Target, a DUF1840 domain-containing protein from Parasutterella: MGRCPAEAHLKPPGFPQNRIPSRIFLSLIEVTMAIVTFKSNAAGEIYMFRETAEKIFKVIGKPLGIRGVLTPEELPAAIAALKTEMEKEKEYLKAVREREDKLFKEGKDLDEEKKPSIEQPVYFTQRAYPLLEMFELSLKDDTPVVWGV

Starting antibody Fv: VH: DVQLQESGPSLVKPSQTLSLTCSVTGDSTSNKLWSWIRKFPGNRLEYMGYVSRSGRSNYNPSLKSRISITRDTSKNQYYLDLNSVTTEDTATYYCANIQKGYWGQGTLVTVSA VL: DIVLTQSPATLSVTPGNSVSLSCRASQSGDIIAHWYQQKSHESPRLLIKANPIRASGIPSRFSGSGSGTDFTLSINSVETEDFGMYFCQQFFFFLYTFGGGTKLEIK

This is the structural model for those sequences.
Amino acid sequence: MGRCPAEAHLKPPGFPQNRIPSRIFLSLIEVTMAIVTFKSNAAGEIYMFRETAEKIFKVIGKPLGIRGVLTPEELPAAIAALKTEMEKEKEYLKAVREREDKLFKEGKDLDEEKKPSIEQPVYFTQRAYPLLEMFELSLKDDTPVVWGV
Amino acid sequence: DVQLQESGPSLVKPSQTLSLTCSVTGDSTSNKLWSWIRKFPGNRLEYMGYVSRSGRSNYNPSLKSRISITRDTSKNQYYLDLNSVTTEDTATYYCANIQKGYWGQGTLVTVSA
Amino acid sequence: DIVLTQSPATLSVTPGNSVSLSCRASQSGDIIAHWYQQKSHESPRLLIKANPIRASGIPSRFSGSGSGTDFTLSINSVETEDFGMYFCQQFFFFLYTFGGGTKLEIK
């Protein structure tokens, strides 16, 4: 979501001047292109920013594209890939917490080389969890996950 | 034109099961995801759960031990059962398809001794 | 759990004036907000689907804006039919979460 950095005004050939102003038209297109809707007969729809969906699909090892499908045959591998990445993140966060505890116990201020607890991003696990649940429900029901339709 | 209508008792005693029916016209209960939502006194809304197109149900974790949502495609109805009710379950109950913005009129259910 | 906090709880306005209603999420991330209107004795009505897109049939005086954790519903030139409750709503992990609501009432 958010404003398009491109010029709000474009003058495509052949368009009448009384059409919706280019800035408004570009903003509506940019919003609709920025959100991917995932659908399954087994679960409610999931709206996700395209950038987030692309990061998740990189972990799965499947290109997101404009539209696509994960078949029931593909779901076990996708689920496994997501769970593996979630476990890696869990181990990383555990190690970060242990380092912070050690520095605190020694009476040291946290140094500038790492500030993980101050600038906590939304982690991969939180971002991927809705899709993981949809994939698991879809596998149980032997139904595909589709998007971009 | 899709329409949803709730039916069931308006008064239920504590510890009993609250059972509601949603009758759907203009669409099949197998064609969409169908939900139950309730509105408490004081205007707070709580999503209760859904039954999916494939017939799988999913519930709000706060209700998971006492809620059941099922459907009957031959009658084109879906149902809410909420077990072991207390006075805190007094609310207006809605059936809905949230994705399309279809809502029933709502039915007030009072839980009282 | 993501909590949606709406403010103000009550907003008094003279018809014809414009207002903005706030919805704030308790954590940052990929929040996609929706907005509902509920008038007295009526069912909720979807206004904004996947902010800022107006739902079908919704007058242009309603608009959504904001991103991240801060979302706004704006009503230009409030009409007498607009008074009632307004809820923001989000979906995270098959759980729909509603804000506590803002009551829009006549001043």

The target site spans strand residues I35 and I46 to F49, the N41 to E45 loop, and helical residues including T52 and several from Q126 to D141. Numbering is sequential along each chain. Antibody residues are marked heavy or light, and the parent is the best design so far. All structures and binding effects are computed, not measured.

The heavy R53G, light K49Y mutant is predicted to lose affinity. In the parent, heavy R53 lies against target N41 and shares a backbone hydrogen bond with it, while light K49 touches target Y47. Glycine may loosen CDR-H2, or tyrosine may crowd its neighbor. The mutant has no reliable pose, and the two effects cannot be separated.

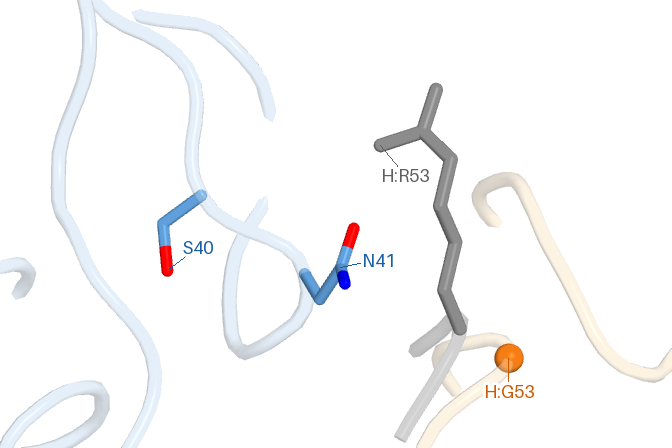
Heavy R53G overlaid on the parent pose near target S40 and N41, with the old side chain gray, the new one orange and target residues blue. The close-ups each come from a single predicted structure, whose polar contacts are dashed; some don't hold up in repeat predictions, and the text doesn't count them.

Next is heavy Y50R, which diminishes predicted binding. The tyrosine rests against target A43. Arginine brings a charge to a methyl group that cannot compensate it, a plausible cause, though the model settles on no pose.

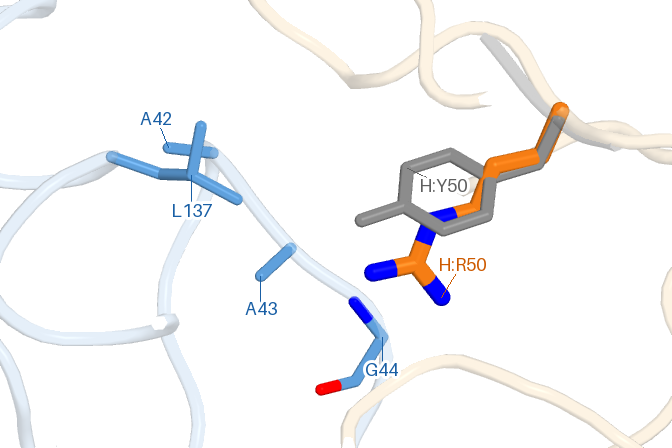
Heavy Y50R overlaid on the parent pose near target A42, A43, G44 and L137.

Heavy Q99N with light N51V is expected to bind less tightly. Heavy Q99 in CDR-H3 reaches target E45, and a shorter amide may fall short. Light N51 has no consistent target contact, but could matter to the shape of CDR-L2. The mutant's placement is uncertain.

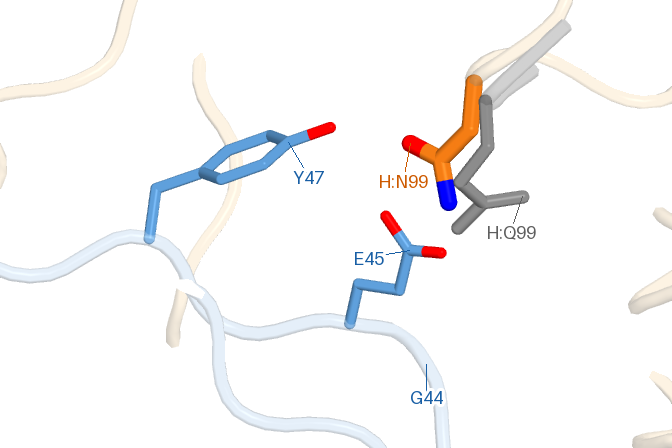
Heavy Q99N overlaid on the parent pose near target G44, E45 and Y47.

The heavy Y50L, heavy N58D mutant binds less tightly than the parent in the model. It removes the ring beside target A43 and puts a charge where heavy N58 grazes target A42 and L137. No dependable pose emerges. Both replacements of heavy Y50 are consistent with a preference for the ring, but here the aspartate could be responsible.

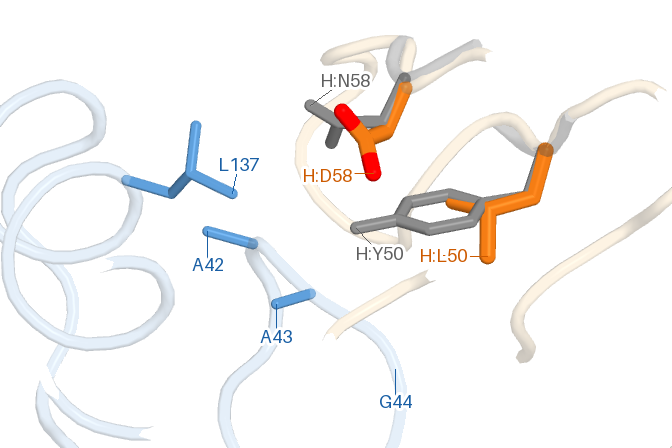
Heavy Y50L and N58D overlaid on the parent pose near target A42, A43, G44 and L137.

With heavy S52E, the predicted hold is looser. This CDR-H2 serine hydrogen-bonds to the backbone of target N41 and touches A42. Glutamate is longer and would bring negative charge near target D141. Crowding or repulsion is a reasonable inference, with no trustworthy pose to check it against.

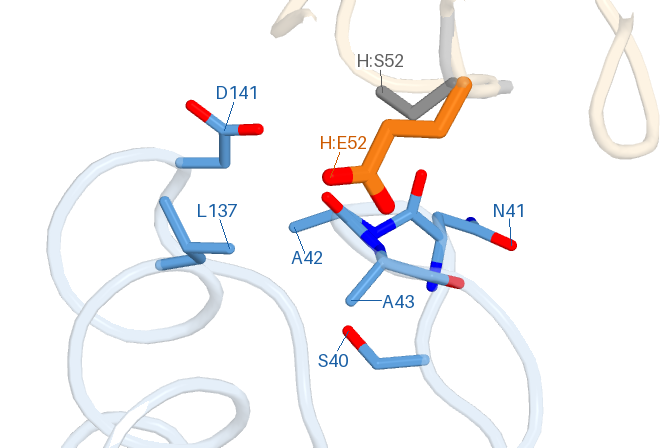
Heavy S52E overlaid on the parent pose near target N41, A42, A43 and D141.

My read on light D30Q is a predicted loss in affinity. This CDR-L1 aspartate touches target F49, hydrogen-bonds to T52 and forms a salt bridge with R127. Glutamine can still hydrogen-bond but has no charge to pair with arginine, which may be why the mutant cannot be placed confidently.

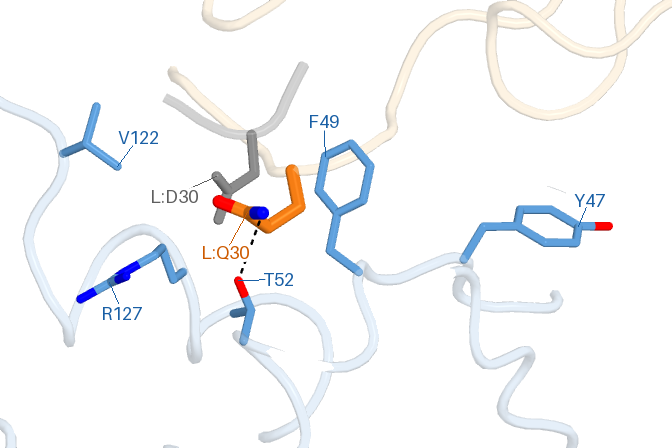
Light D30Q with target Y47, F49, T52, V122 and R127.

Heavy S52N with light F91G gives a large predicted gain in affinity. Heavy N52 trades serine's bond to the target N41 backbone for one to the A42 backbone, and adds another to target D141. Unlike glutamate, a neutral amide can donate a hydrogen bond to that carboxylate. Heavy S54 also lets go of target N41.

Light G91 gives up the phenylalanine's contact with target I46, while light F93 gains target A43 and G44, and light A50 gains target Y47. Removing a ring may let CDR-L3 settle closer. Neither mutation can take the credit alone, and both pass into the new parent.

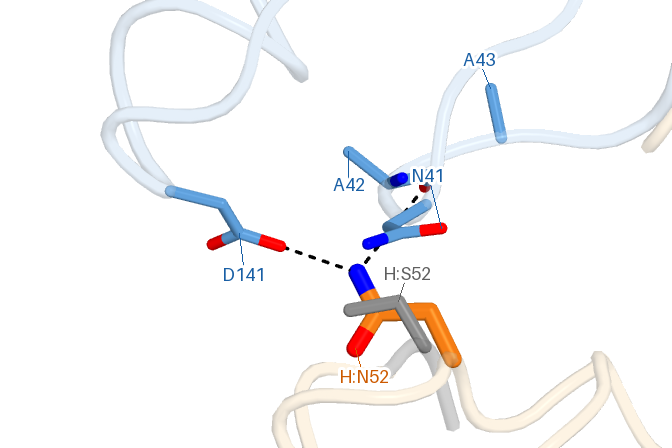
Heavy S52N with target N41, A42, A43 and D141.

Light A50N sharply diminishes predicted binding. The CDR-L2 alanine now sits against target Y47, and a larger, polar side chain probably fits poorly beside that ring. The mutant yields no reliable pose.

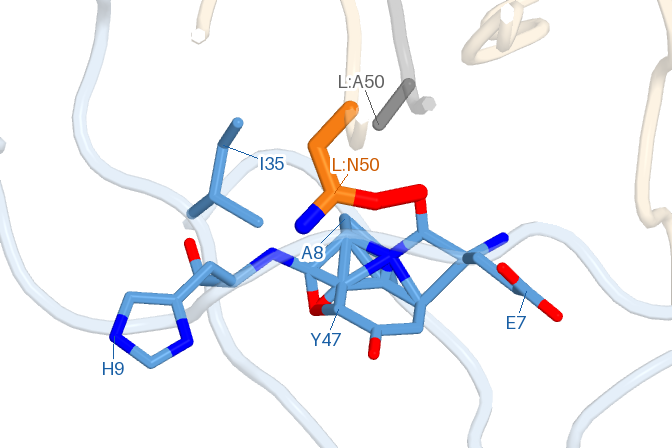
Light A50N with target E7, A8, H9, I35 and Y47.

Light I32V with light H34M is expected to bind far less tightly. Light I32 spans target I35, Y47, M48 and F49, whereas valine, one carbon smaller, keeps only Y47 and F49. Light M34 lacks histidine's contact with target Y47. Light K49 also loses its contact and hydrogen bond with that tyrosine, and light D30 slips off target F49.

Heavy Q99 gains a bond to the target E45 backbone and light S28 touches target V122, but these apparently cannot offset thinner coverage of the strands. Either mutation could be the main cause.

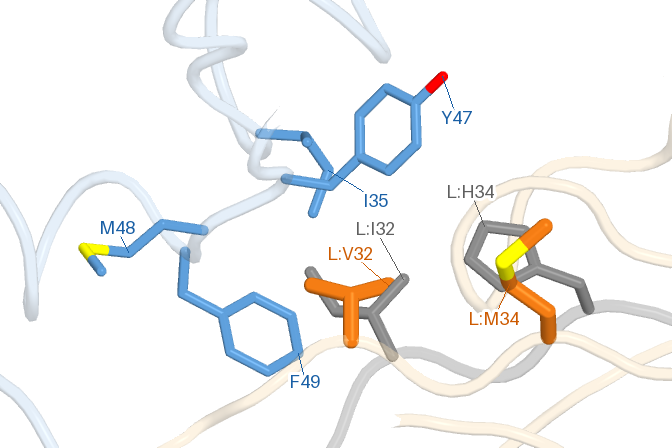
Light I32V and H34M with target I35, Y47, M48 and F49.

The heavy S57T mutant binds more tightly than the parent in the model. Neither residue holds a steady target contact, and the hydrogen bond from light K49 to target Y47 disappears, so the contacts do not explain the gain. The branched threonine might steady CDR-H2. It is carried forward.

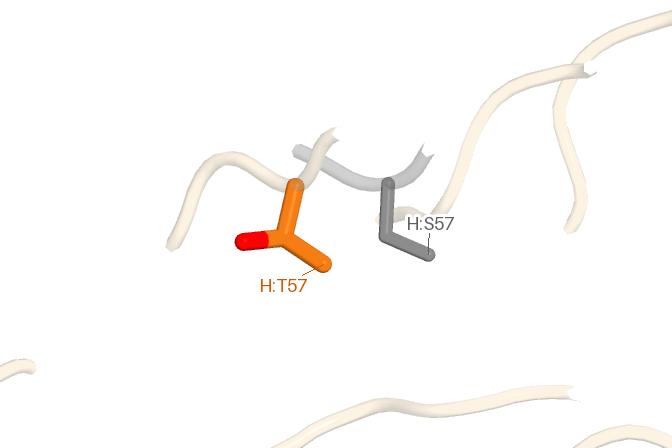
Heavy S57T, with no target residue close enough to draw.

With light F93T, the predicted hold is much looser. The phenylalanine bridges target loop residues A43 and G44, strand residue I46, and helix residues E133, M134 and L137. Threonine touches only target P130, and the pose shifts.

Light G91 gains a backbone bond to target Y47, light F92 trades target I46 for R127, and light F94 trades target Y129 for A43. Light I32 loses target M48. The large ring seems to anchor the pose in a way a small polar residue cannot.

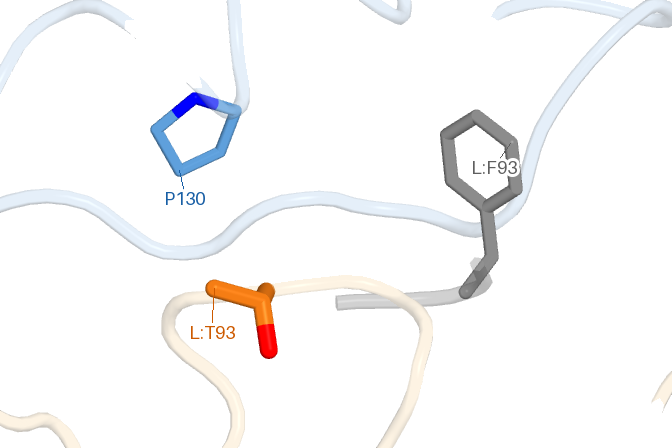
Light F93T with target P130, the parent overlaid on the mutant's pose.

I read light I32N as a large predicted loss. Asparagine is close to isoleucine in size, but offers an amide to the greasy patch of target I35, Y47, M48 and F49, and no convincing pose results. Together with the valine mutant, this suggests a need for full hydrophobic coverage.

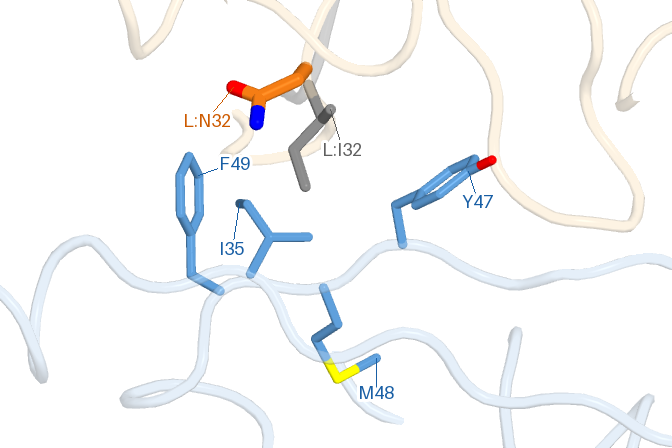
Light I32N overlaid on the parent pose near target I35, Y47, M48 and F49.

Heavy L33N with light G29I is predicted to reduce affinity greatly. Heavy L33 in CDR-H1 makes a nonpolar contact with target A43, while light G29 only brushes target V122 and Q126. Added polarity at the first position or added bulk at the second could be responsible. The pose is unresolved.

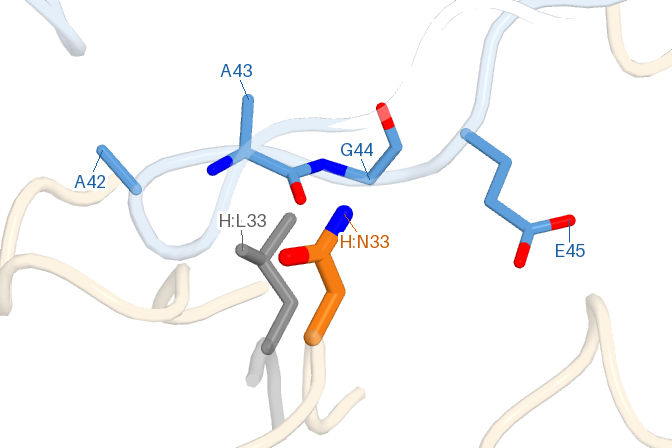
Heavy L33N overlaid on the parent pose near target A42, A43, G44 and E45.

Heavy L33S with light F94N also strongly diminishes predicted binding. Polar residues replace both the leucine beside target A43 and the ring lying along target Y129, P130 and E133. Lost hydrophobic contact is a likely cause, but the mutant has no dependable pose and neither mutation is tested alone.

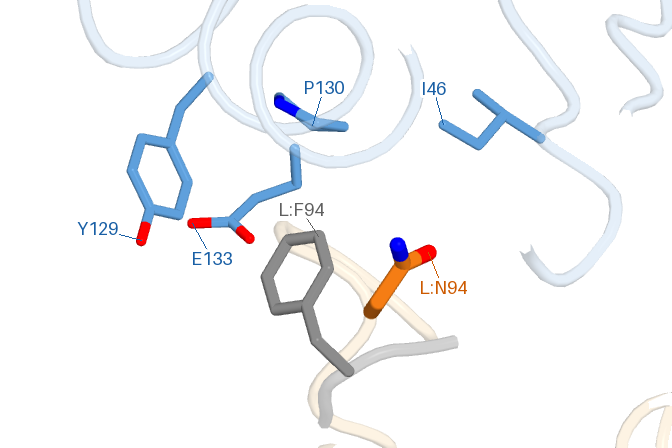
Light F94N overlaid on the parent pose near target I46, Y129, P130 and E133.

Heavy K100G is expected to bind about as tightly as the parent. Neither residue at this CDR-H3 position engages the target consistently. Light D30 adds close contact with target R127 and light K49 regains its bond to target Y47, with no evident benefit. The parent stays.

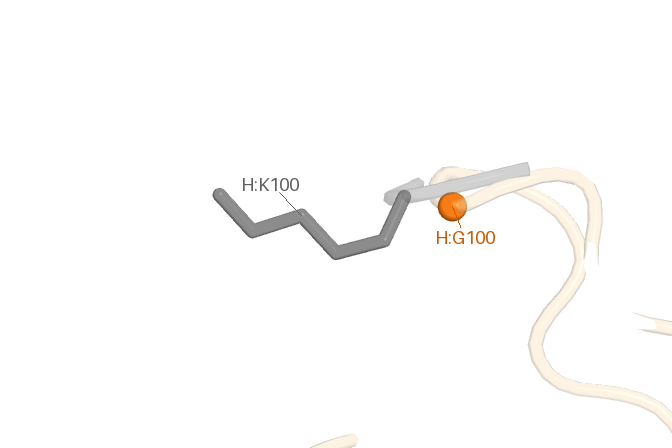
Heavy K100G, with no target residue close enough to draw.

The best design carries heavy S52N, heavy S57T and light F91G. It has a confidently modelled interface and is predicted to bind far better than the start.

Final sequence: VH: DVQLQESGPSLVKPSQTLSLTCSVTGDSTSNKLWSWIRKFPGNRLEYMGYVNRSGRTNYNPSLKSRISITRDTSKNQYYLDLNSVTTEDTATYYCANIQKGYWGQGTLVTVSA VL: DIVLTQSPATLSVTPGNSVSLSCRASQSGDIIAHWYQQKSHESPRLLIKANPIRASGIPSRFSGSGSGTDFTLSINSVETEDFGMYFCQQGFFFLYTFGGGTKLEIK

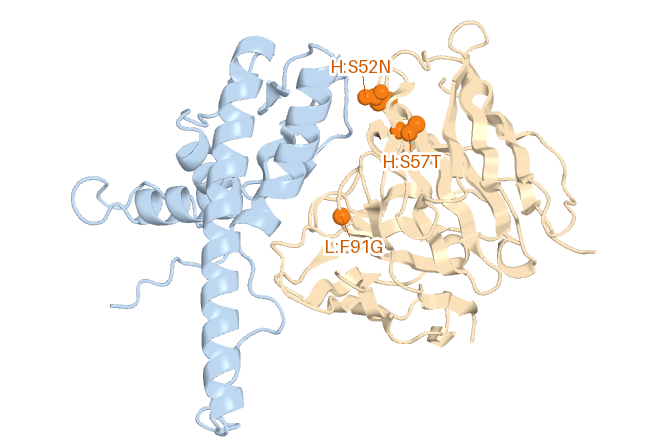
The final complex, target pale blue and antibody pale orange, with side chains that differ from the start as orange spheres.

Against this target, the predictions favor hydrophobic coverage flanked by matched polar contacts. The clearest preferences are a large ring at light 93 between the target's loop and helix, isoleucine at light 32 on the strands, a small side chain at light 50 beside target Y47, and an acid at light 30 for target R127.

Target D141 takes hydrogen bonds from heavy N52 and S54 and a salt bridge from heavy R56. Asparagine at heavy 52 is favored in combination with glycine at light 91, and threonine at heavy 57 helps for unclear reasons. Heavy L33 and Q99 and light H34, K49, F92 and F94 also line the interface, though their individual worth is untested.

The predictions disfavor glutamate at heavy 52, arginine at heavy 50, asparagine at light 50, losing the charge at light 30, and polar replacements at light 32 or 93.